The target is a Myb/SANT-like DNA-binding domain-containing protein from Dreissena polymorpha: MHTNNGRRRQQRFECYSWSKQEMNIILELVIENKNLLQGKNGPLVTEANKRKKWQEIVAAINACGVAMRTANTCKKKLRDINRNALD

The starting design is a 64-residue minibinder: MTLEELQERVARTLSPAQRRHFRPGPPAALEIYRFLRREFGMSERTARALVIGYQARRVRRLAQ

The site is mostly helical. Binder helix 3 and the following loop cover the target's hydrophobic V30, I31, L78 and I81, and the loop hydrogen-bonds to target N82. Binder helix 4 meets the target's N24, L27 and acidic E28 and E32. All structures and binding effects here are computed rather than measured, reflecting how a predictive model judges the interface.

Q: What happens with Q18F in binder helix 2 and E39Q in helix 3?

A: The variant comes out behind the start in the prediction. Q18 has no stable target contact, while E39 has a backbone hydrogen bond with target R79. Losing a negative charge near that arginine may hurt, but the variant cannot be placed reliably, and either substitution could be responsible.

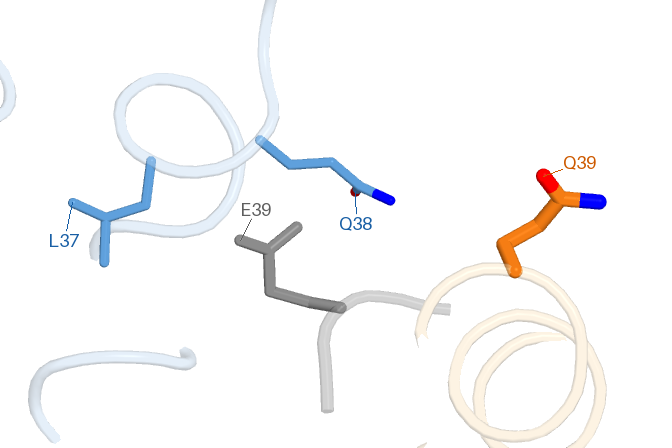
E39Q overlaid on the earlier pose, with the old side chain gray, the new one orange, and target L37 and Q38 blue. Throughout, dashed lines are the polar contacts of just the one model drawn; some don't hold up in repeat predictions, and the text doesn't count them.

Q: How does F40L, at the end of helix 3, fare?

A: Computed binding goes down. F40 rests against target L78 and R79, and leucine's placement is uncertain. Leucine is still hydrophobic but lacks the broad, flat ring, suggesting that shape matters here.

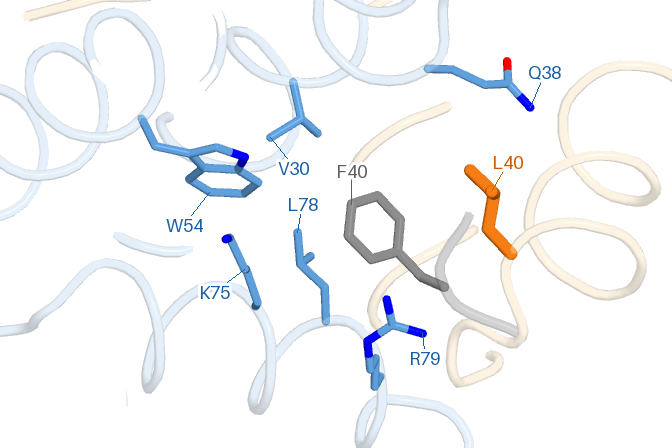
F40L superimposed on the earlier pose, among target V30, W54, L78 and R79.

Q: What about Q7S in helix 1 with R57T in helix 4?

A: The pair is predicted to destabilize the complex. Q7 has no regular partner, whereas R57 lies against target N24. Threonine may be too short to reach it, though the new contacts are unresolved and Q7S could contribute.

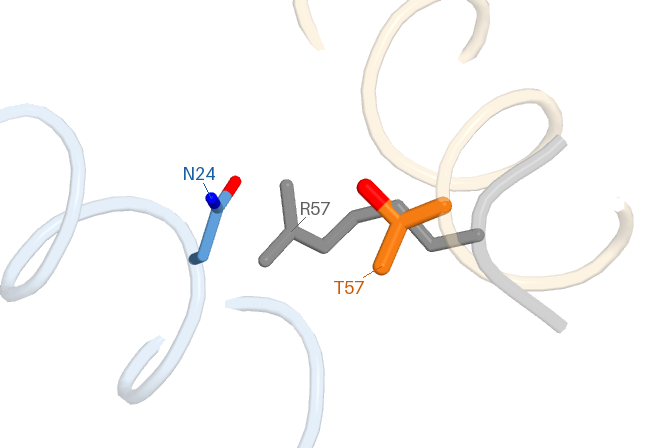
R57T beside target N24.

Q: What do Y54I and R61N do to helix 4?

A: They are predicted to be damaging to binding. Y54 covers target E28, I31 and E32 and hydrogen-bonds to the last, while R61 forms a salt bridge with target E28. No dependable arrangement emerges for the variant. Isoleucine lacks the ring and hydroxyl, and asparagine lacks the charge, so either loss could matter.

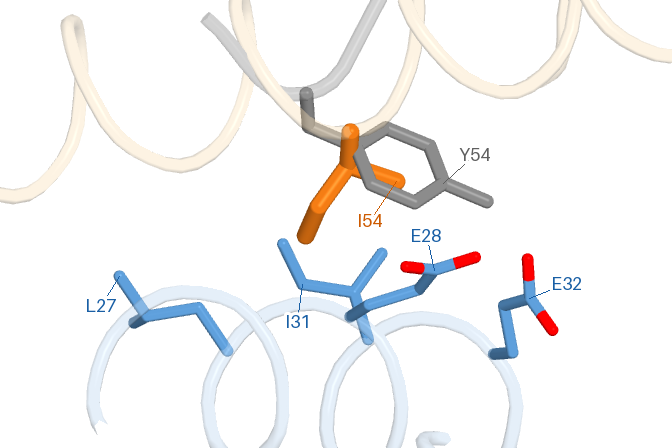
Y54I on the earlier pose, with target L27, E28, I31 and E32.

Q: How about R23E, in the loop before helix 3, with F35D in that helix?

A: This variant falls behind in the prediction. R23 only grazes target E32 and N35, but F35 nestles against target V30, K34 and Q38. Putting a small, charged aspartate into that packing is probably costly, although the new geometry is uncertain and neither substitution is isolated.

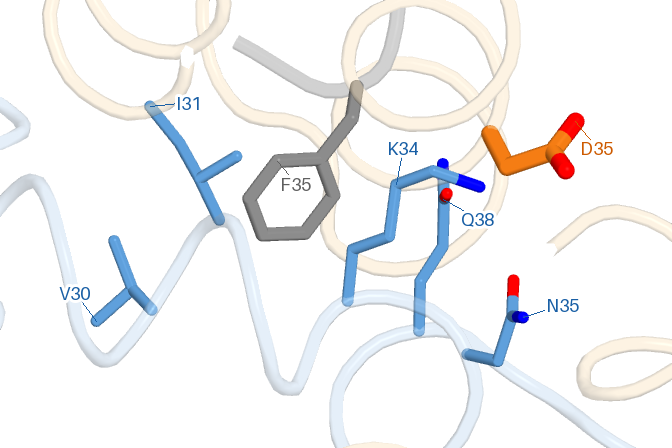
F35D overlaid on the earlier pose, near target V30, K34 and Q38.

Q: What follows from M42T, in the loop between helices 3 and 4?

A: Computed binding drops. M42 lies across target L78 and I81. The prediction does not settle where threonine sits, but a shorter, more polar side chain plausibly covers this hydrophobic patch less well.

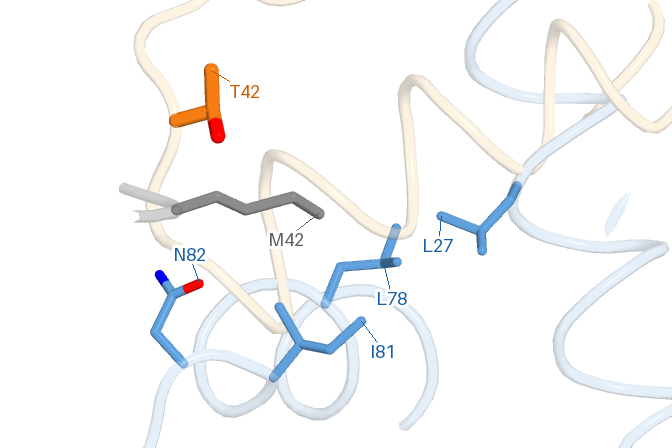
M42T on the earlier pose, with target L27, L78, I81 and N82.

Q: How do V10Y and T13I in helix 1 compare with the running best?

A: They come out behind in the prediction. Both add hydrophobic bulk at positions with no lasting target contact, and the variant has no clear docking arrangement. The contacts do not explain this result.

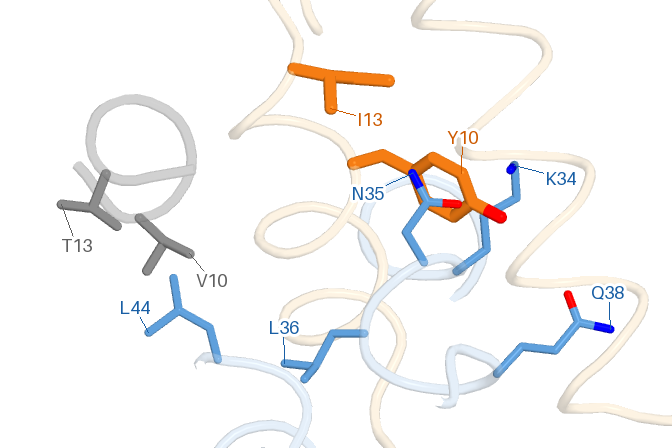
V10Y and T13I superimposed on the earlier pose, with target K34, N35, L36, Q38 and L44.

Q: What if L3N in helix 1 accompanies F40I in helix 3?

A: The combination is predicted to be damaging. L3 does not consistently touch the target, while F40 contacts target L78 and R79. The new contacts are unknown. Isoleucine, like leucine, may be a poor stand-in for the ring, though L3N could share the blame.

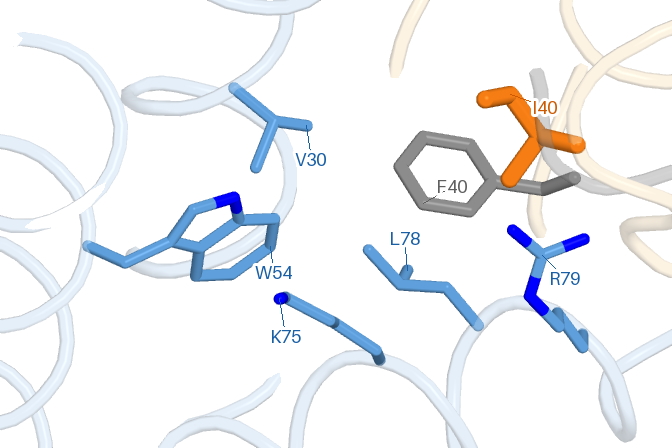
F40I on the earlier pose, among target V30, W54, L78 and R79.

Q: What is the effect of I32T in helix 3 plus Y54F in helix 4?

A: Computed binding goes down. Both original residues touch target I31, and Y54 also hydrogen-bonds to target E32. Threonine offers less hydrophobic surface, and phenylalanine keeps the ring but drops the hydroxyl. Either might matter, and there is no trustworthy structure to consult.

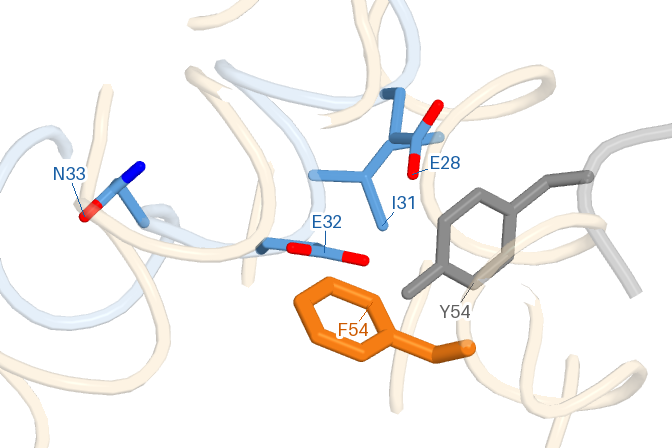
Y54F overlaid on the earlier pose, beside target E28, I31 and E32.

Q: How does the loop substitution R23E fare with Y33V in helix 3?

A: The pair is predicted to destabilize the complex. R23 merely brushes target E32 and N35, Y33 has no persistent partner, and the variant's position is unclear. Charge repulsion from target E32 or poorer packing within the binder are possible causes.

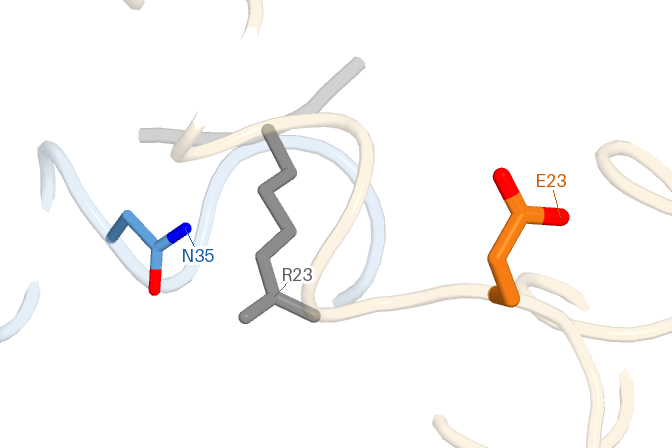
R23E on the earlier pose, near target N35.

Q: What does R38M in helix 3 do?

A: It is predicted to be tolerated, finishing about level with the start, and is not carried forward. R38 makes only glancing contact with target Q38, so its charge may add little. The variant's own placement remains doubtful.

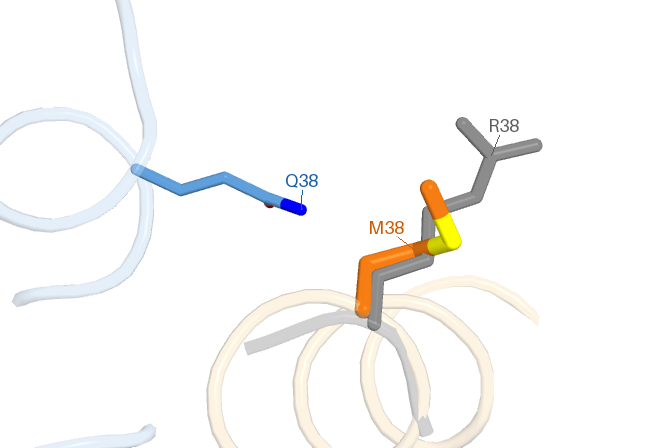
R38M beside target Q38.

Q: What about F22I in helix 2 and P27W in helix 3?

A: The variant comes out behind in the prediction. F22 has no sustained target contact, while P27 sits against target K34. Tryptophan may crowd that spot, or losing F22 may disturb the fold, but the modelled complex is too uncertain to say.

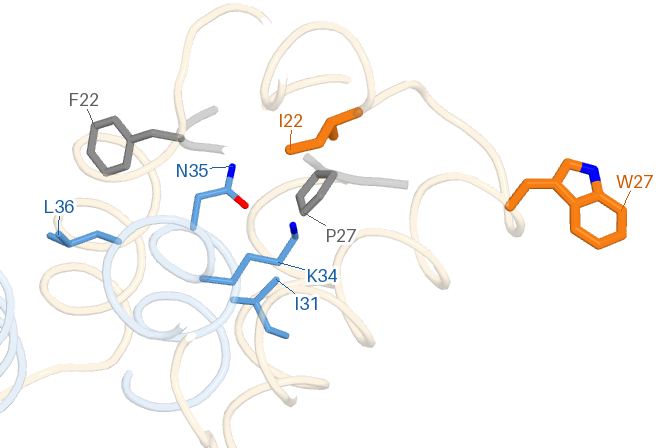
P27W and F22I superimposed on the earlier pose, with target I31, K34, N35 and L36.

Q: How does Q7H in helix 1 do on its own?

A: Computed binding falls. Q7 has no firm target contact, and the histidine variant cannot be positioned with confidence, so the contacts offer no explanation.

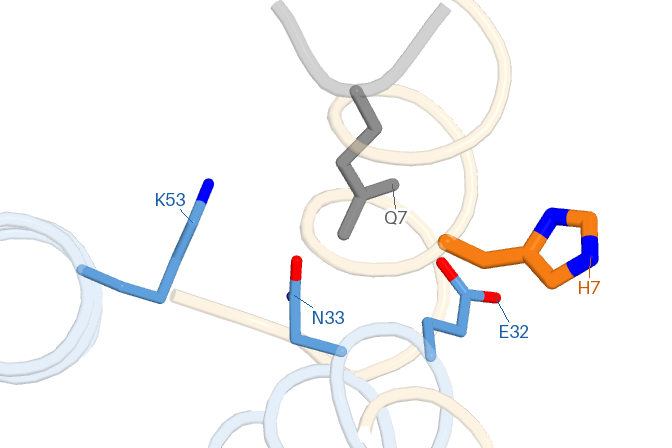
Q7H on the earlier pose, with target E32, N33 and K53.

Q: What happens with I32N in helix 3 and R58K in helix 4?

A: The variant comes out ahead in the prediction and becomes the running best. N32 keeps isoleucine's contact with target I31 and adds a hydrogen bond to target K34. K58 loses the salt bridge that arginine makes with target E32. The binder also shifts, bringing L36 onto target I31 and breaking Y54's hydrogen bond to target E32. An amide may suit this border between hydrophobic and charged surface, but neither substitution can be credited alone.

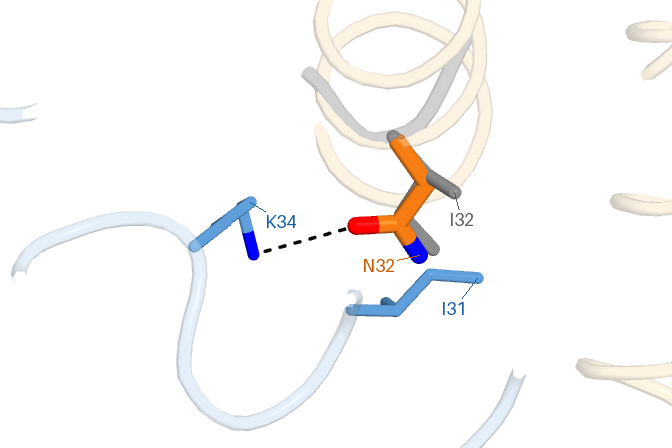
I32N with target I31 and K34.

Q: On this background, what do R45M and L50V in helix 4 do?

A: Computed binding goes down sharply. R45 has no stable partner, but L50 presses against target L27. The shorter valine may leave a gap, and its branching is less favorable in a helix. The new interface is unresolved, however, and R45M may contribute.

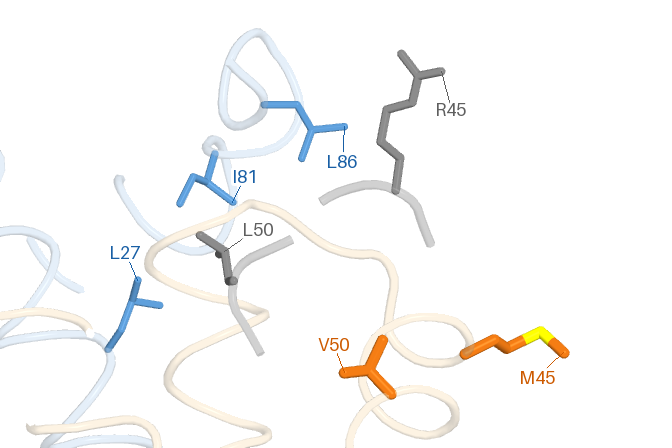
R45M and L50V overlaid on the earlier pose, with target L27, I81 and L86.

Q: How about Q18E in helix 2 with V59A in helix 4?

A: The pair is predicted to be advantageous, and both join the running best. Neither position consistently touches the target before or after, so contacts do not account for the gain. Alanine's preference for helices is one possible factor.

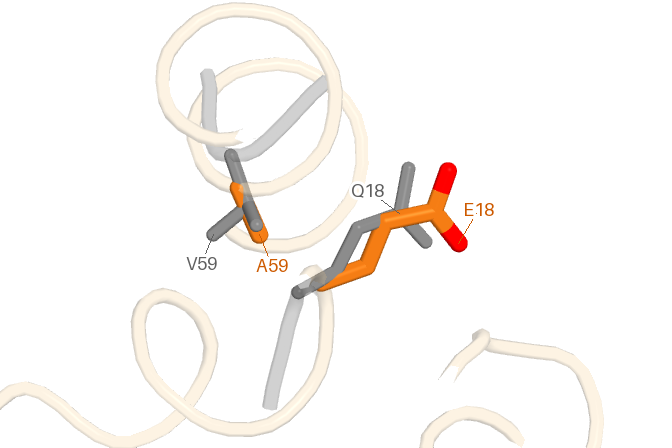
Q18E and V59A, with no target residue close enough to draw.

Q: What comes of E39H in helix 3 and G41Q in the following loop?

A: They are predicted to destabilize the complex severely. E39's backbone hydrogen bond with target R79 gives way to H39 skimming target L37 and Q38. G41's backbone bond to target N82 disappears, as do the bonds from binder S43 and T46 to that residue. New packing, of L36 and Y54 against target L27 and T46 against target I81, does not compensate. Glycine may permit a turn that glutamine disfavors, though the substitutions are not tested separately.

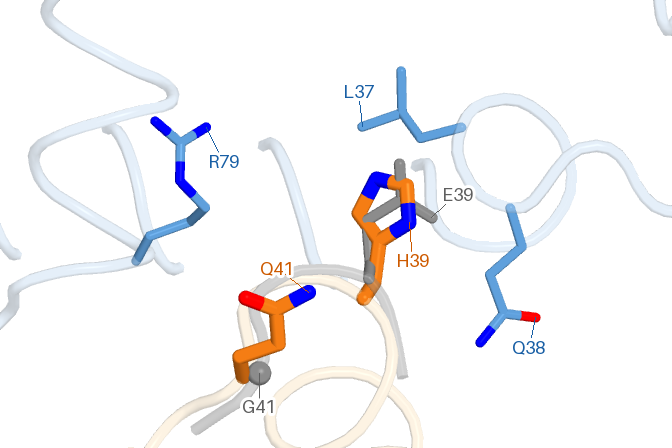
E39H and G41Q with target L37, Q38 and R79.

Q: What does E4R in helix 1 do?

A: Computed binding goes up, and the substitution is kept in the running best. Neither side chain holds a target contact, leaving no direct explanation. The charge reversal might act through the binder's fold or longer-range electrostatics.

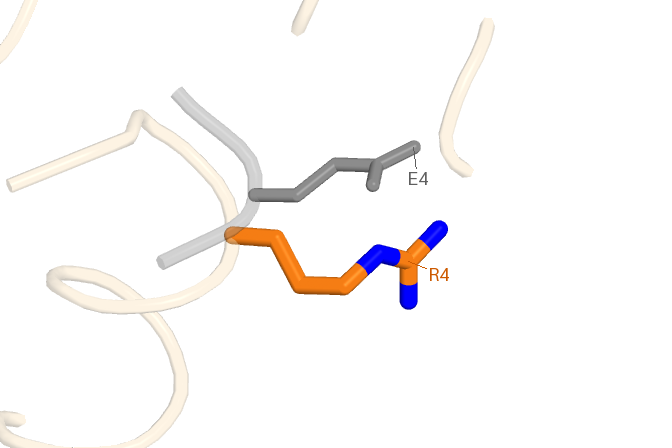
E4R, with no target residue near enough to show.

Q: How does F40M in helix 3 fare?

A: It comes out far behind in the prediction. In the running best, F40 fits among target V30, W54, L78 and R79, whereas the methionine variant has no reliable placement. As with leucine and isoleucine, hydrophobicity alone seems unable to replace the aromatic ring.

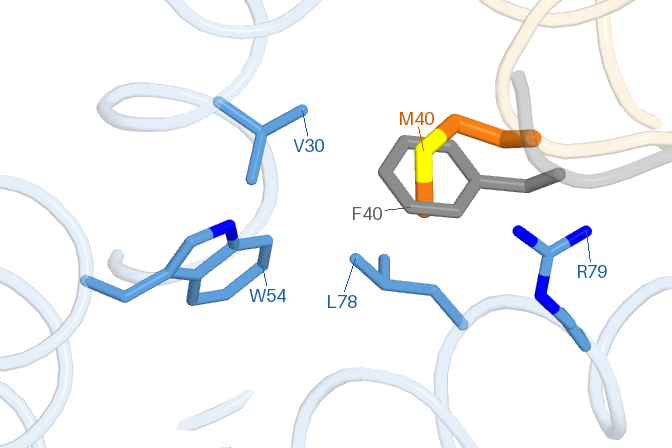
F40M among target V30, W54, L78 and R79.

The overall best design carries E4R, Q18E, I32N, R58K and V59A, and comes out far ahead of the start in the prediction: MTLRELQERVARTLSPAERRHFRPGPPAALENYRFLRREFGMSERTARALVIGYQARKARRLAQ

Its interface is modelled with confidence. Here K58 does form a salt bridge with target E32, and Y54 again hydrogen-bonds to it, while binder E39 rests against target Q38.

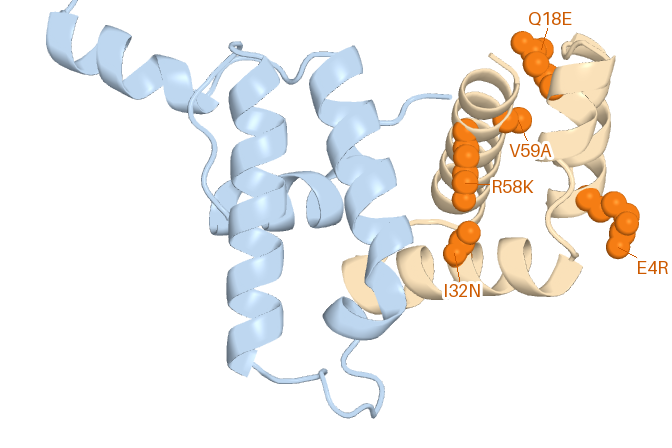
The final complex, with the target pale blue, the binder pale orange, and side chains that differ from the start as orange spheres.

Against this target, the predictions favor a hydrophobic center with polar edges. Aromatic F40 fills the pocket around target W54 and L78, and F35 covers target V30, K34 and Q38. Hydrophobic side chains with enough reach serve elsewhere: L36 on target I31, M42 on target L78 and I81, and L50 on target L27.

Around that center, they favor N32's amide beside target K34, hydrogen bonds from G41, S43 and T46 to target N82, and Y54's ring and hydroxyl by target I31 and E32. Long, basic R57, K58 and R61 meet target N24, E32 and E28, respectively.

The clearest things to avoid are a nonaromatic residue at binder position 40 and a short, polar one at 42. Paired substitutions also caution against putting a charge at 35, shortening 50, disturbing the turn at 39 to 41, or stripping polar groups from the binding face of helix 4.